# Fitting an antibody Fv to a RelE/ParE family toxin

How can a binder suit a surface where positive charges, negative charges and nonpolar patches lie side by side? Covering a nonpolar patch is usually favorable, but burying a charge without a partner is costly. That is the problem posed by this target, a RelE/ParE family toxin from a type II toxin-antitoxin system.

Target: MIVVRLTPLAEAELEAIADYIARDNPRRALSFVQELRDRCLSLADMPLTFPLVPRYEDRGIRHRVHGNYQIFYRVLGDPPARIDVLHVLHSARNYAALLFD

Starting antibody Fv: VH: QVQLQQSGPRLVRPSQTLSLTCAISGDSIKNPLNDWSWIRQSPSRGLEWLGRTYVFGGGGNDYAVSVKSRITVNPDTSRNQFTLQLNSVTPEDTALYYCARIKLYTVGRPGEYFDYWGQGTLVTVSS VL: QSALTQPASVSGSPGQSITISCTGTSSDVRYYRIRNWYQQHPDKAPKVLLYEVSNRASGVSSRFSGSKSGNTASLTISGLQAEDQADYHCSSELLNDGFVFGGGTKLTVL

The prefixes H: and L: mark the binder's heavy and light chains, each numbered sequentially; unprefixed residues belong to the target. All structures and binding effects here are computed, not measured. Each step is compared with the baseline, the best design so far.

## Proline in place of H:Arg52, methionine in place of H:Leu104

H:Arg52 sits near the like-charged Arg5, while H:Leu104 rests against Arg5 and Arg82. What is this pair's effect on binding?

Prediction: Negative. No reliable pose emerges, leaving the cause open.

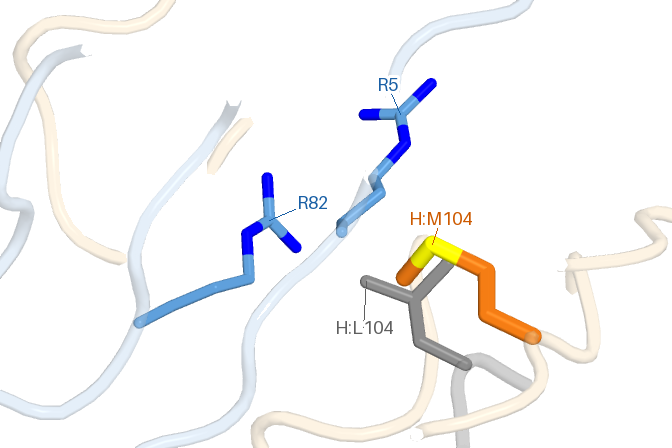
Methionine in place of H:Leu104 near Arg5 and Arg82, with the old side chain gray, the new one orange and target residues blue. Here and below, any dashes link polar atoms that lie close in one sampled model; the description keeps to bonds found in a majority of the models.

## Serine in place of H:Gly108, tyrosine in place of H:Glu112

In CDR-H3, H:Gly108 has no steady contact, and H:Glu112 forms a salt bridge with Arg5. Which way does binding move?

Prediction: Downward. The pose is uncertain, but neutral tyrosine cannot keep that bridge, which may explain the loss.

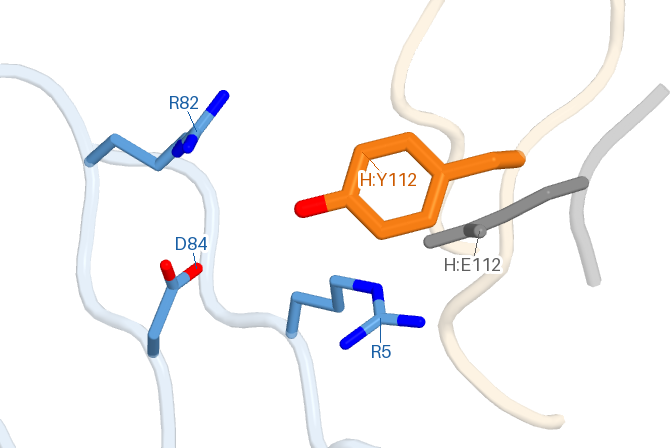
Tyrosine in place of H:Glu112, with Arg5, Arg82 and Asp84.

## Glutamate in place of H:Gly57, lysine in place of H:Tyr105

H:Gly57 grazes Leu76 and Gly77; H:Tyr105 has no steady partner. True or false: this variant outperforms the baseline.

Prediction: True, by far, and both swaps carry forward. H:Lys105 lies against Glu11 and forms a salt bridge, H:Glu57 only skims the target, and H:Tyr54 loses its hydrogen bond to Arg74. The new charge pair is a plausible contributor, though the swaps are not separated here.

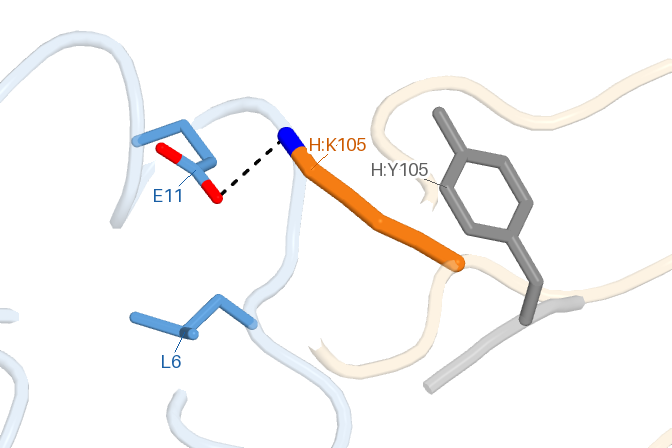
Lysine in place of H:Tyr105 near Leu6 and Glu11, with the old binder overlaid on the new pose.

## Tryptophan in place of H:Leu33

H:Leu33, in CDR-H1, nestles against Val3. Would tryptophan make a poorer binder?

Prediction: Yes, much poorer. No convincing pose remains, perhaps because the large ring cannot fit where leucine does.

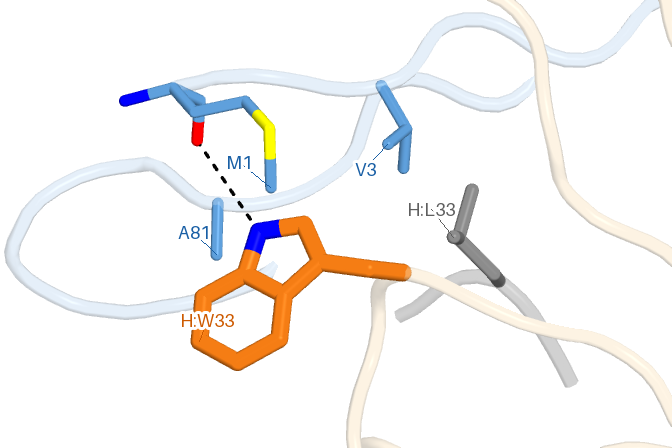
Tryptophan in place of H:Leu33, with Met1, Val3 and Ala81.

## Valine in place of H:Gly108, aspartate in place of H:Glu112

H:Gly108 still lacks a partner, while H:Glu112 pairs with Arg5. What is the effect on binding?

Prediction: Strongly positive, so both swaps join the baseline. H:Val108 meets Leu41, while H:Asp112 only brushes Arg5. Backbone hydrogen bonds appear from H:Pro32 to Arg82 and from H:Lys105 to Leu6. Added nonpolar contact and a shorter acid may together seat the loops better.

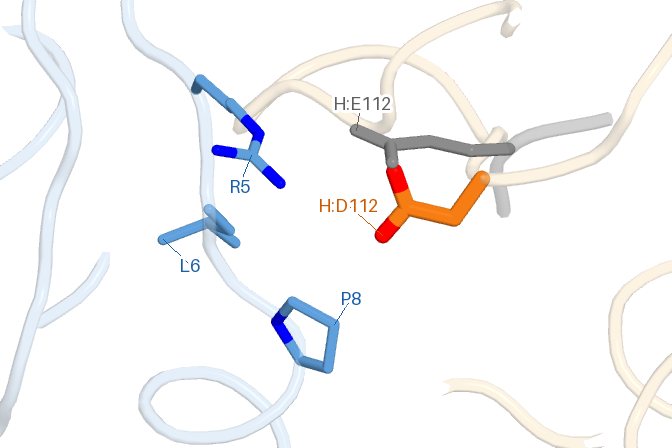
Aspartate in place of H:Glu112, with Arg5, Leu6 and Pro8.

## Isoleucine in place of H:Arg52, leucine in place of H:Glu57

In CDR-H2, H:Arg52 neighbors Arg5, and H:Glu57 skims Leu76, Gly77 and Asp78. Where does binding go?

Prediction: Sharply downward, with no dependable pose. Removing charges near like charges looks helpful, so the contacts do not explain this.

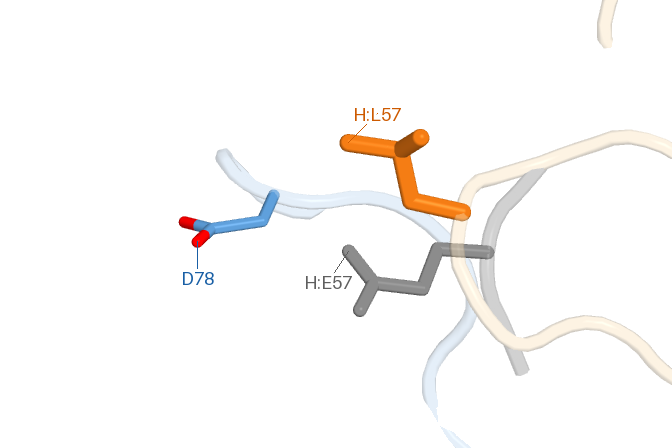
Leucine in place of H:Glu57, with Asp78.

## Tyrosine in place of H:Val108, leucine in place of L:Arg33

H:Val108 touches Leu41, and L:Arg33 bridges to Glu11 and Glu15. True or false: these swaps improve binding.

Prediction: False, it falls steeply. Tyrosine still reaches Leu41, but H:Val107 loses that contact, and L:Leu33 merely grazes Pro8. Losing the arginine's salt bridges probably contributes.

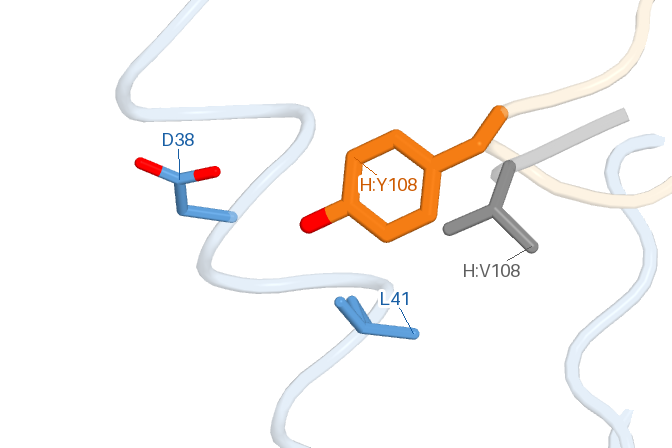
Tyrosine in place of H:Val108, with Asp38 and Leu41.

## Asparagine in place of H:Leu104, threonine in place of L:Leu95

H:Leu104 lies against Arg5 and Arg82, and L:Leu95 against Leu9. Would binding suffer?

Prediction: Yes. Asparagine keeps only Arg5, threonine scarcely reaches Leu9, and Glu11 loses its bridges to H:Lys105 and L:Arg35. These polar side chains probably fill the interface less well.

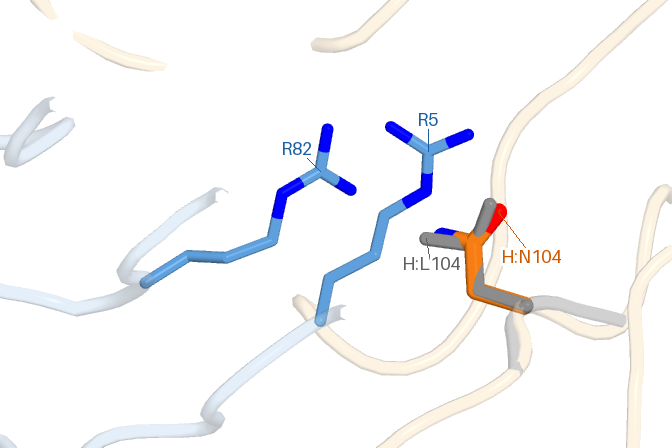
Asparagine in place of H:Leu104, with Arg5 and Arg82.

## Proline in place of H:Gly58, isoleucine in place of L:Leu95

H:Gly58 makes no lasting contact; L:Leu95, in CDR-L3, meets Leu9. What effect does this pair have?

Prediction: Strongly negative. Isoleucine retains Leu9 and proline finds no partner, but the H:Pro32 hydrogen bond to Arg82 and the L:Arg35 bridge to Glu11 disappear. Either swap could disturb loop geometry.

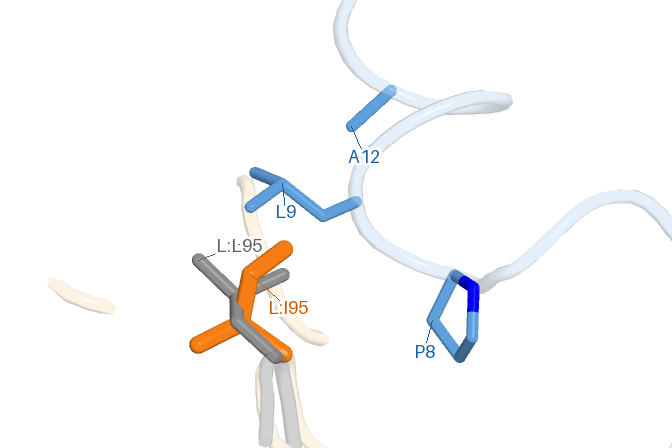
Isoleucine in place of L:Leu95, with Pro8, Leu9 and Ala12.

## Serine in place of H:Gly58, glycine in place of H:Asp112

H:Gly58 has no steady partner, and H:Asp112 lightly touches Arg5, Leu6 and Pro8. Which direction does binding take?

Prediction: Far downward, without a trustworthy pose. As with tyrosine at H:112, losing the acid near Arg5 may matter, although neither swap is tested alone.

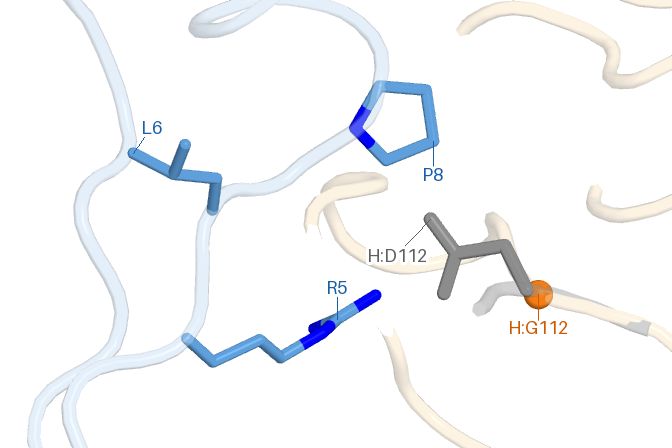
Glycine in place of H:Asp112 near Arg5, Leu6 and Pro8, with the variant overlaid on the earlier pose.

## Tyrosine in place of H:Asn34, glutamate in place of H:Asp35

H:Asn34 brushes Arg82, which forms a salt bridge with H:Asp35. True or false: this variant beats the baseline.

Prediction: False, it trails badly. Glutamate keeps the bridge, but tyrosine makes no steady contact. H:Pro32 loses its packing against Arg82, as does H:Phe56 against Gly77 and Ala81. The added bulk may displace these neighbors.

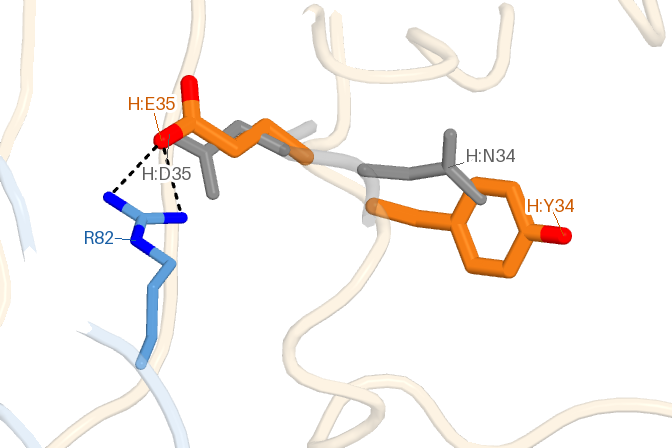
Tyrosine in place of H:Asn34 and glutamate in place of H:Asp35, with Arg82.

## Valine in place of H:Thr106, lysine in place of L:Arg35

H:Thr106 skims the strand from Val3 to Leu6, and L:Arg35 pairs with Glu11. Would these swaps weaken binding?

Prediction: Yes, greatly. Valine settles against Val3 and Val4, but lysine loses Glu11. Keeping the charge may not replace arginine's reach and hydrogen-bonding geometry.

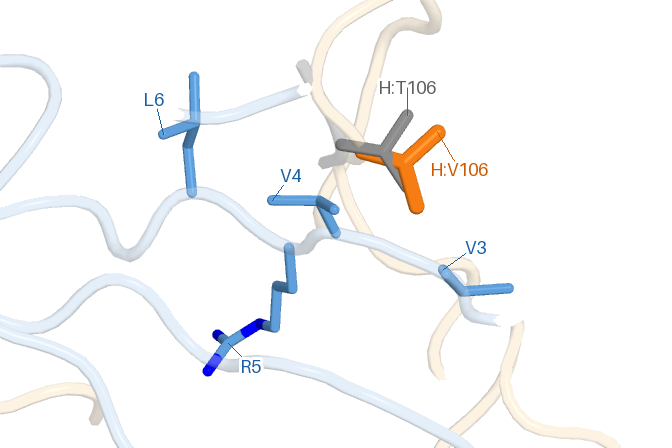
Valine in place of H:Thr106, with Val3, Val4, Arg5 and Leu6.

## Glutamine in place of H:Pro32, isoleucine in place of L:Arg33

H:Pro32 contacts Val3 and Arg82, its backbone hydrogen-bonding to the latter; L:Arg33 pairs with Glu11 and Glu15. What is the effect on binding?

Prediction: Very negative. The pose is unresolved, but this further loss without L:Arg33 suggests that the acidic helix favors a positive partner.

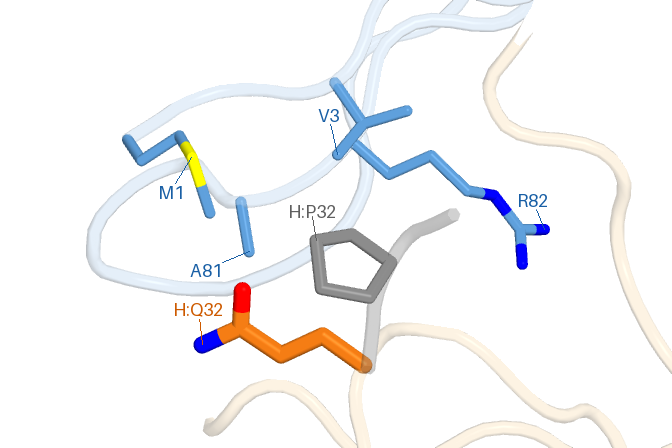
Glutamine in place of H:Pro32, with Met1, Val3, Ala81 and Arg82.

## Leucine in place of H:Asp35, arginine in place of L:Glu93

H:Asp35 bridges to Arg82, and L:Glu93 leans on Pro8. Which way does binding shift?

Prediction: Steeply downward, with no clear pose. Leaving Arg82 unpaired or crowding Pro8 could be responsible.

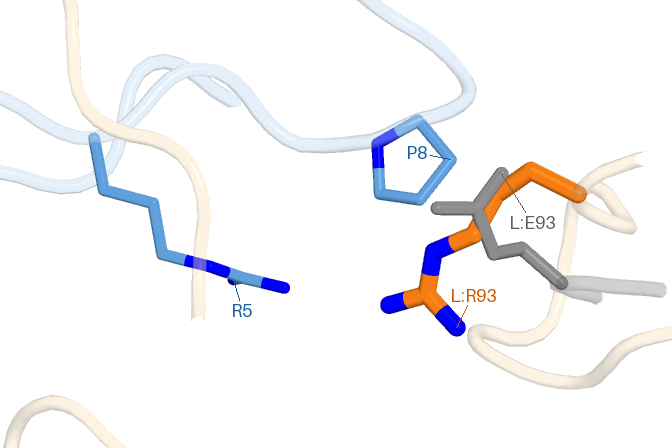
Arginine in place of L:Glu93, with Arg5 and Pro8.

## Methionine in place of H:Lys105

H:Lys105 pairs with Glu11 and shares a backbone hydrogen bond with Leu6. True or false: methionine does better.

Prediction: False, it does far worse. Methionine holds no steady contact and the pose shifts. H:Pro110 gains Pro8, but H:Pro32 loses packing and H:Val107 loses its backbone bond to Val4. Lysine's charge appears to anchor the loop.

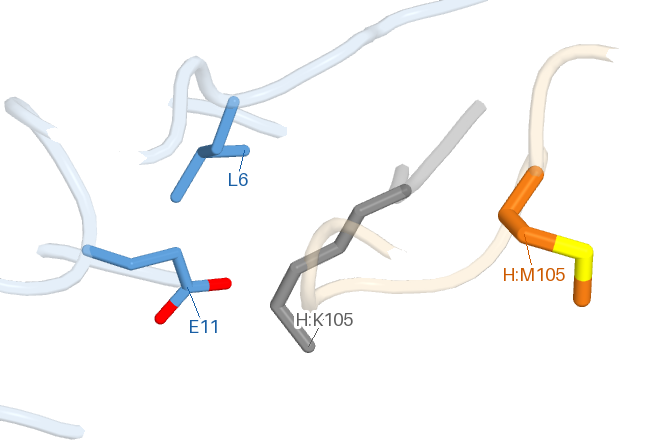
Methionine in place of H:Lys105, with Leu6 and Glu11.

## Asparagine in place of H:Lys105

Suppose a polar amide replaces this lysine, the partner of Glu11 and Leu6. Is the binder poorer?

Prediction: Yes, by far. Asparagine finds no stable partner, and although H:Thr106 gains Val3, H:Pro32 and H:Phe56 lose contacts. Since tyrosine and methionine also miss Glu11, this position seems to need a long, positive side chain.

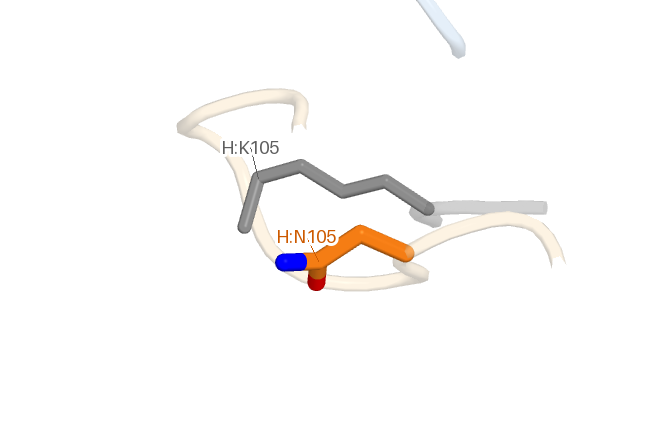
Asparagine in place of H:Lys105, with the old binder overlaid on the new pose.

## Leucine in place of H:Phe56

H:Phe56, in CDR-H2, covers Leu76, Gly77 and Ala81. How is binding affected?

Prediction: Positively, and the swap is kept. Leucine contacts Leu76, Ala81 and Arg82, and the H:Gly59 backbone gains a hydrogen bond to Arg74. The smaller side chain may let the loop settle closer.

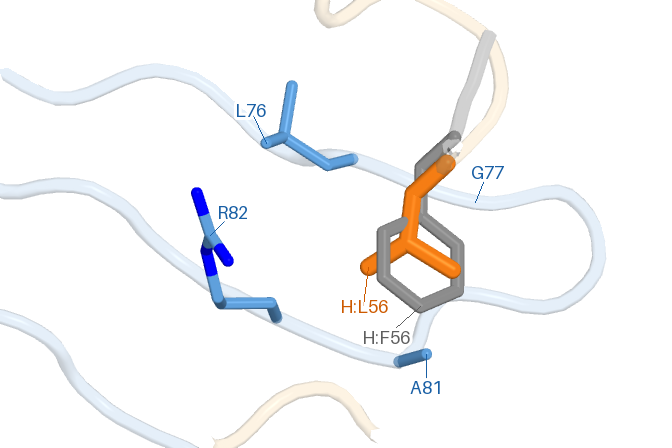
Leucine in place of H:Phe56, with Leu76, Gly77, Ala81 and Arg82.

## What this target wants

The top-ranked variant carries H:Leu56, H:Glu57, H:Lys105, H:Val108 and H:Asp112. Its interface is confidently modelled, and it is predicted to bind far better than the start.

Its sequence: VH: QVQLQQSGPRLVRPSQTLSLTCAISGDSIKNPLNDWSWIRQSPSRGLEWLGRTYVLEGGGNDYAVSVKSRITVNPDTSRNQFTLQLNSVTPEDTALYYCARIKLKTVVRPGDYFDYWGQGTLVTVSS VL: QSALTQPASVSGSPGQSITISCTGTSSDVRYYRIRNWYQQHPDKAPKVLLYEVSNRASGVSSRFSGSKSGNTASLTISGLQAEDQADYHCSSELLNDGFVFGGGTKLTVL

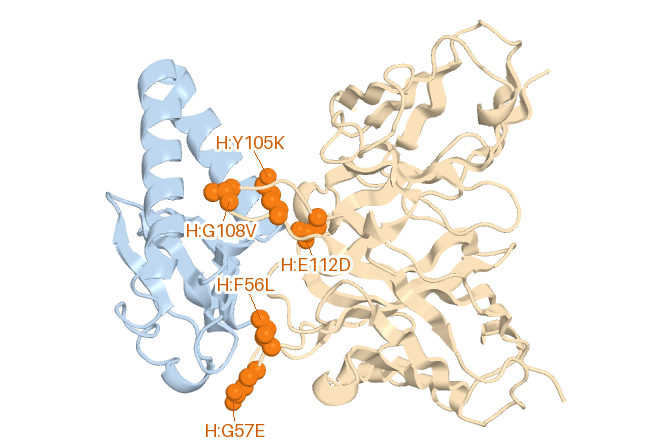
The whole complex, with the target pale blue, the binder pale orange and side chains that differ from the start as orange spheres.

The predictions favor long, positive side chains facing the acidic helix: H:Lys105 and L:Arg35 at Glu11, and L:Arg33 at both Glu11 and Glu15. They favor acids opposite the target's arginines, with H:Asp35 at Arg82, and L:Asp97 and H:Asp112 both bridging to Arg5 in the final model.

Around these charges, they favor modest nonpolar side chains: H:Pro32 and H:Leu33 at Val3, H:Leu56 at Leu76, H:Leu104 along Arg5 and Arg82, H:Val107 and H:Val108 at Leu41, and L:Leu95 at Leu9. Backbone hydrogen bonds tie CDR-H3 to Val4 and Leu6.

Single swaps argue most directly against tryptophan at H:33 and neutral residues at H:105. Paired swaps add caution about giving up salt bridges, or assuming that a chemically similar replacement is harmless.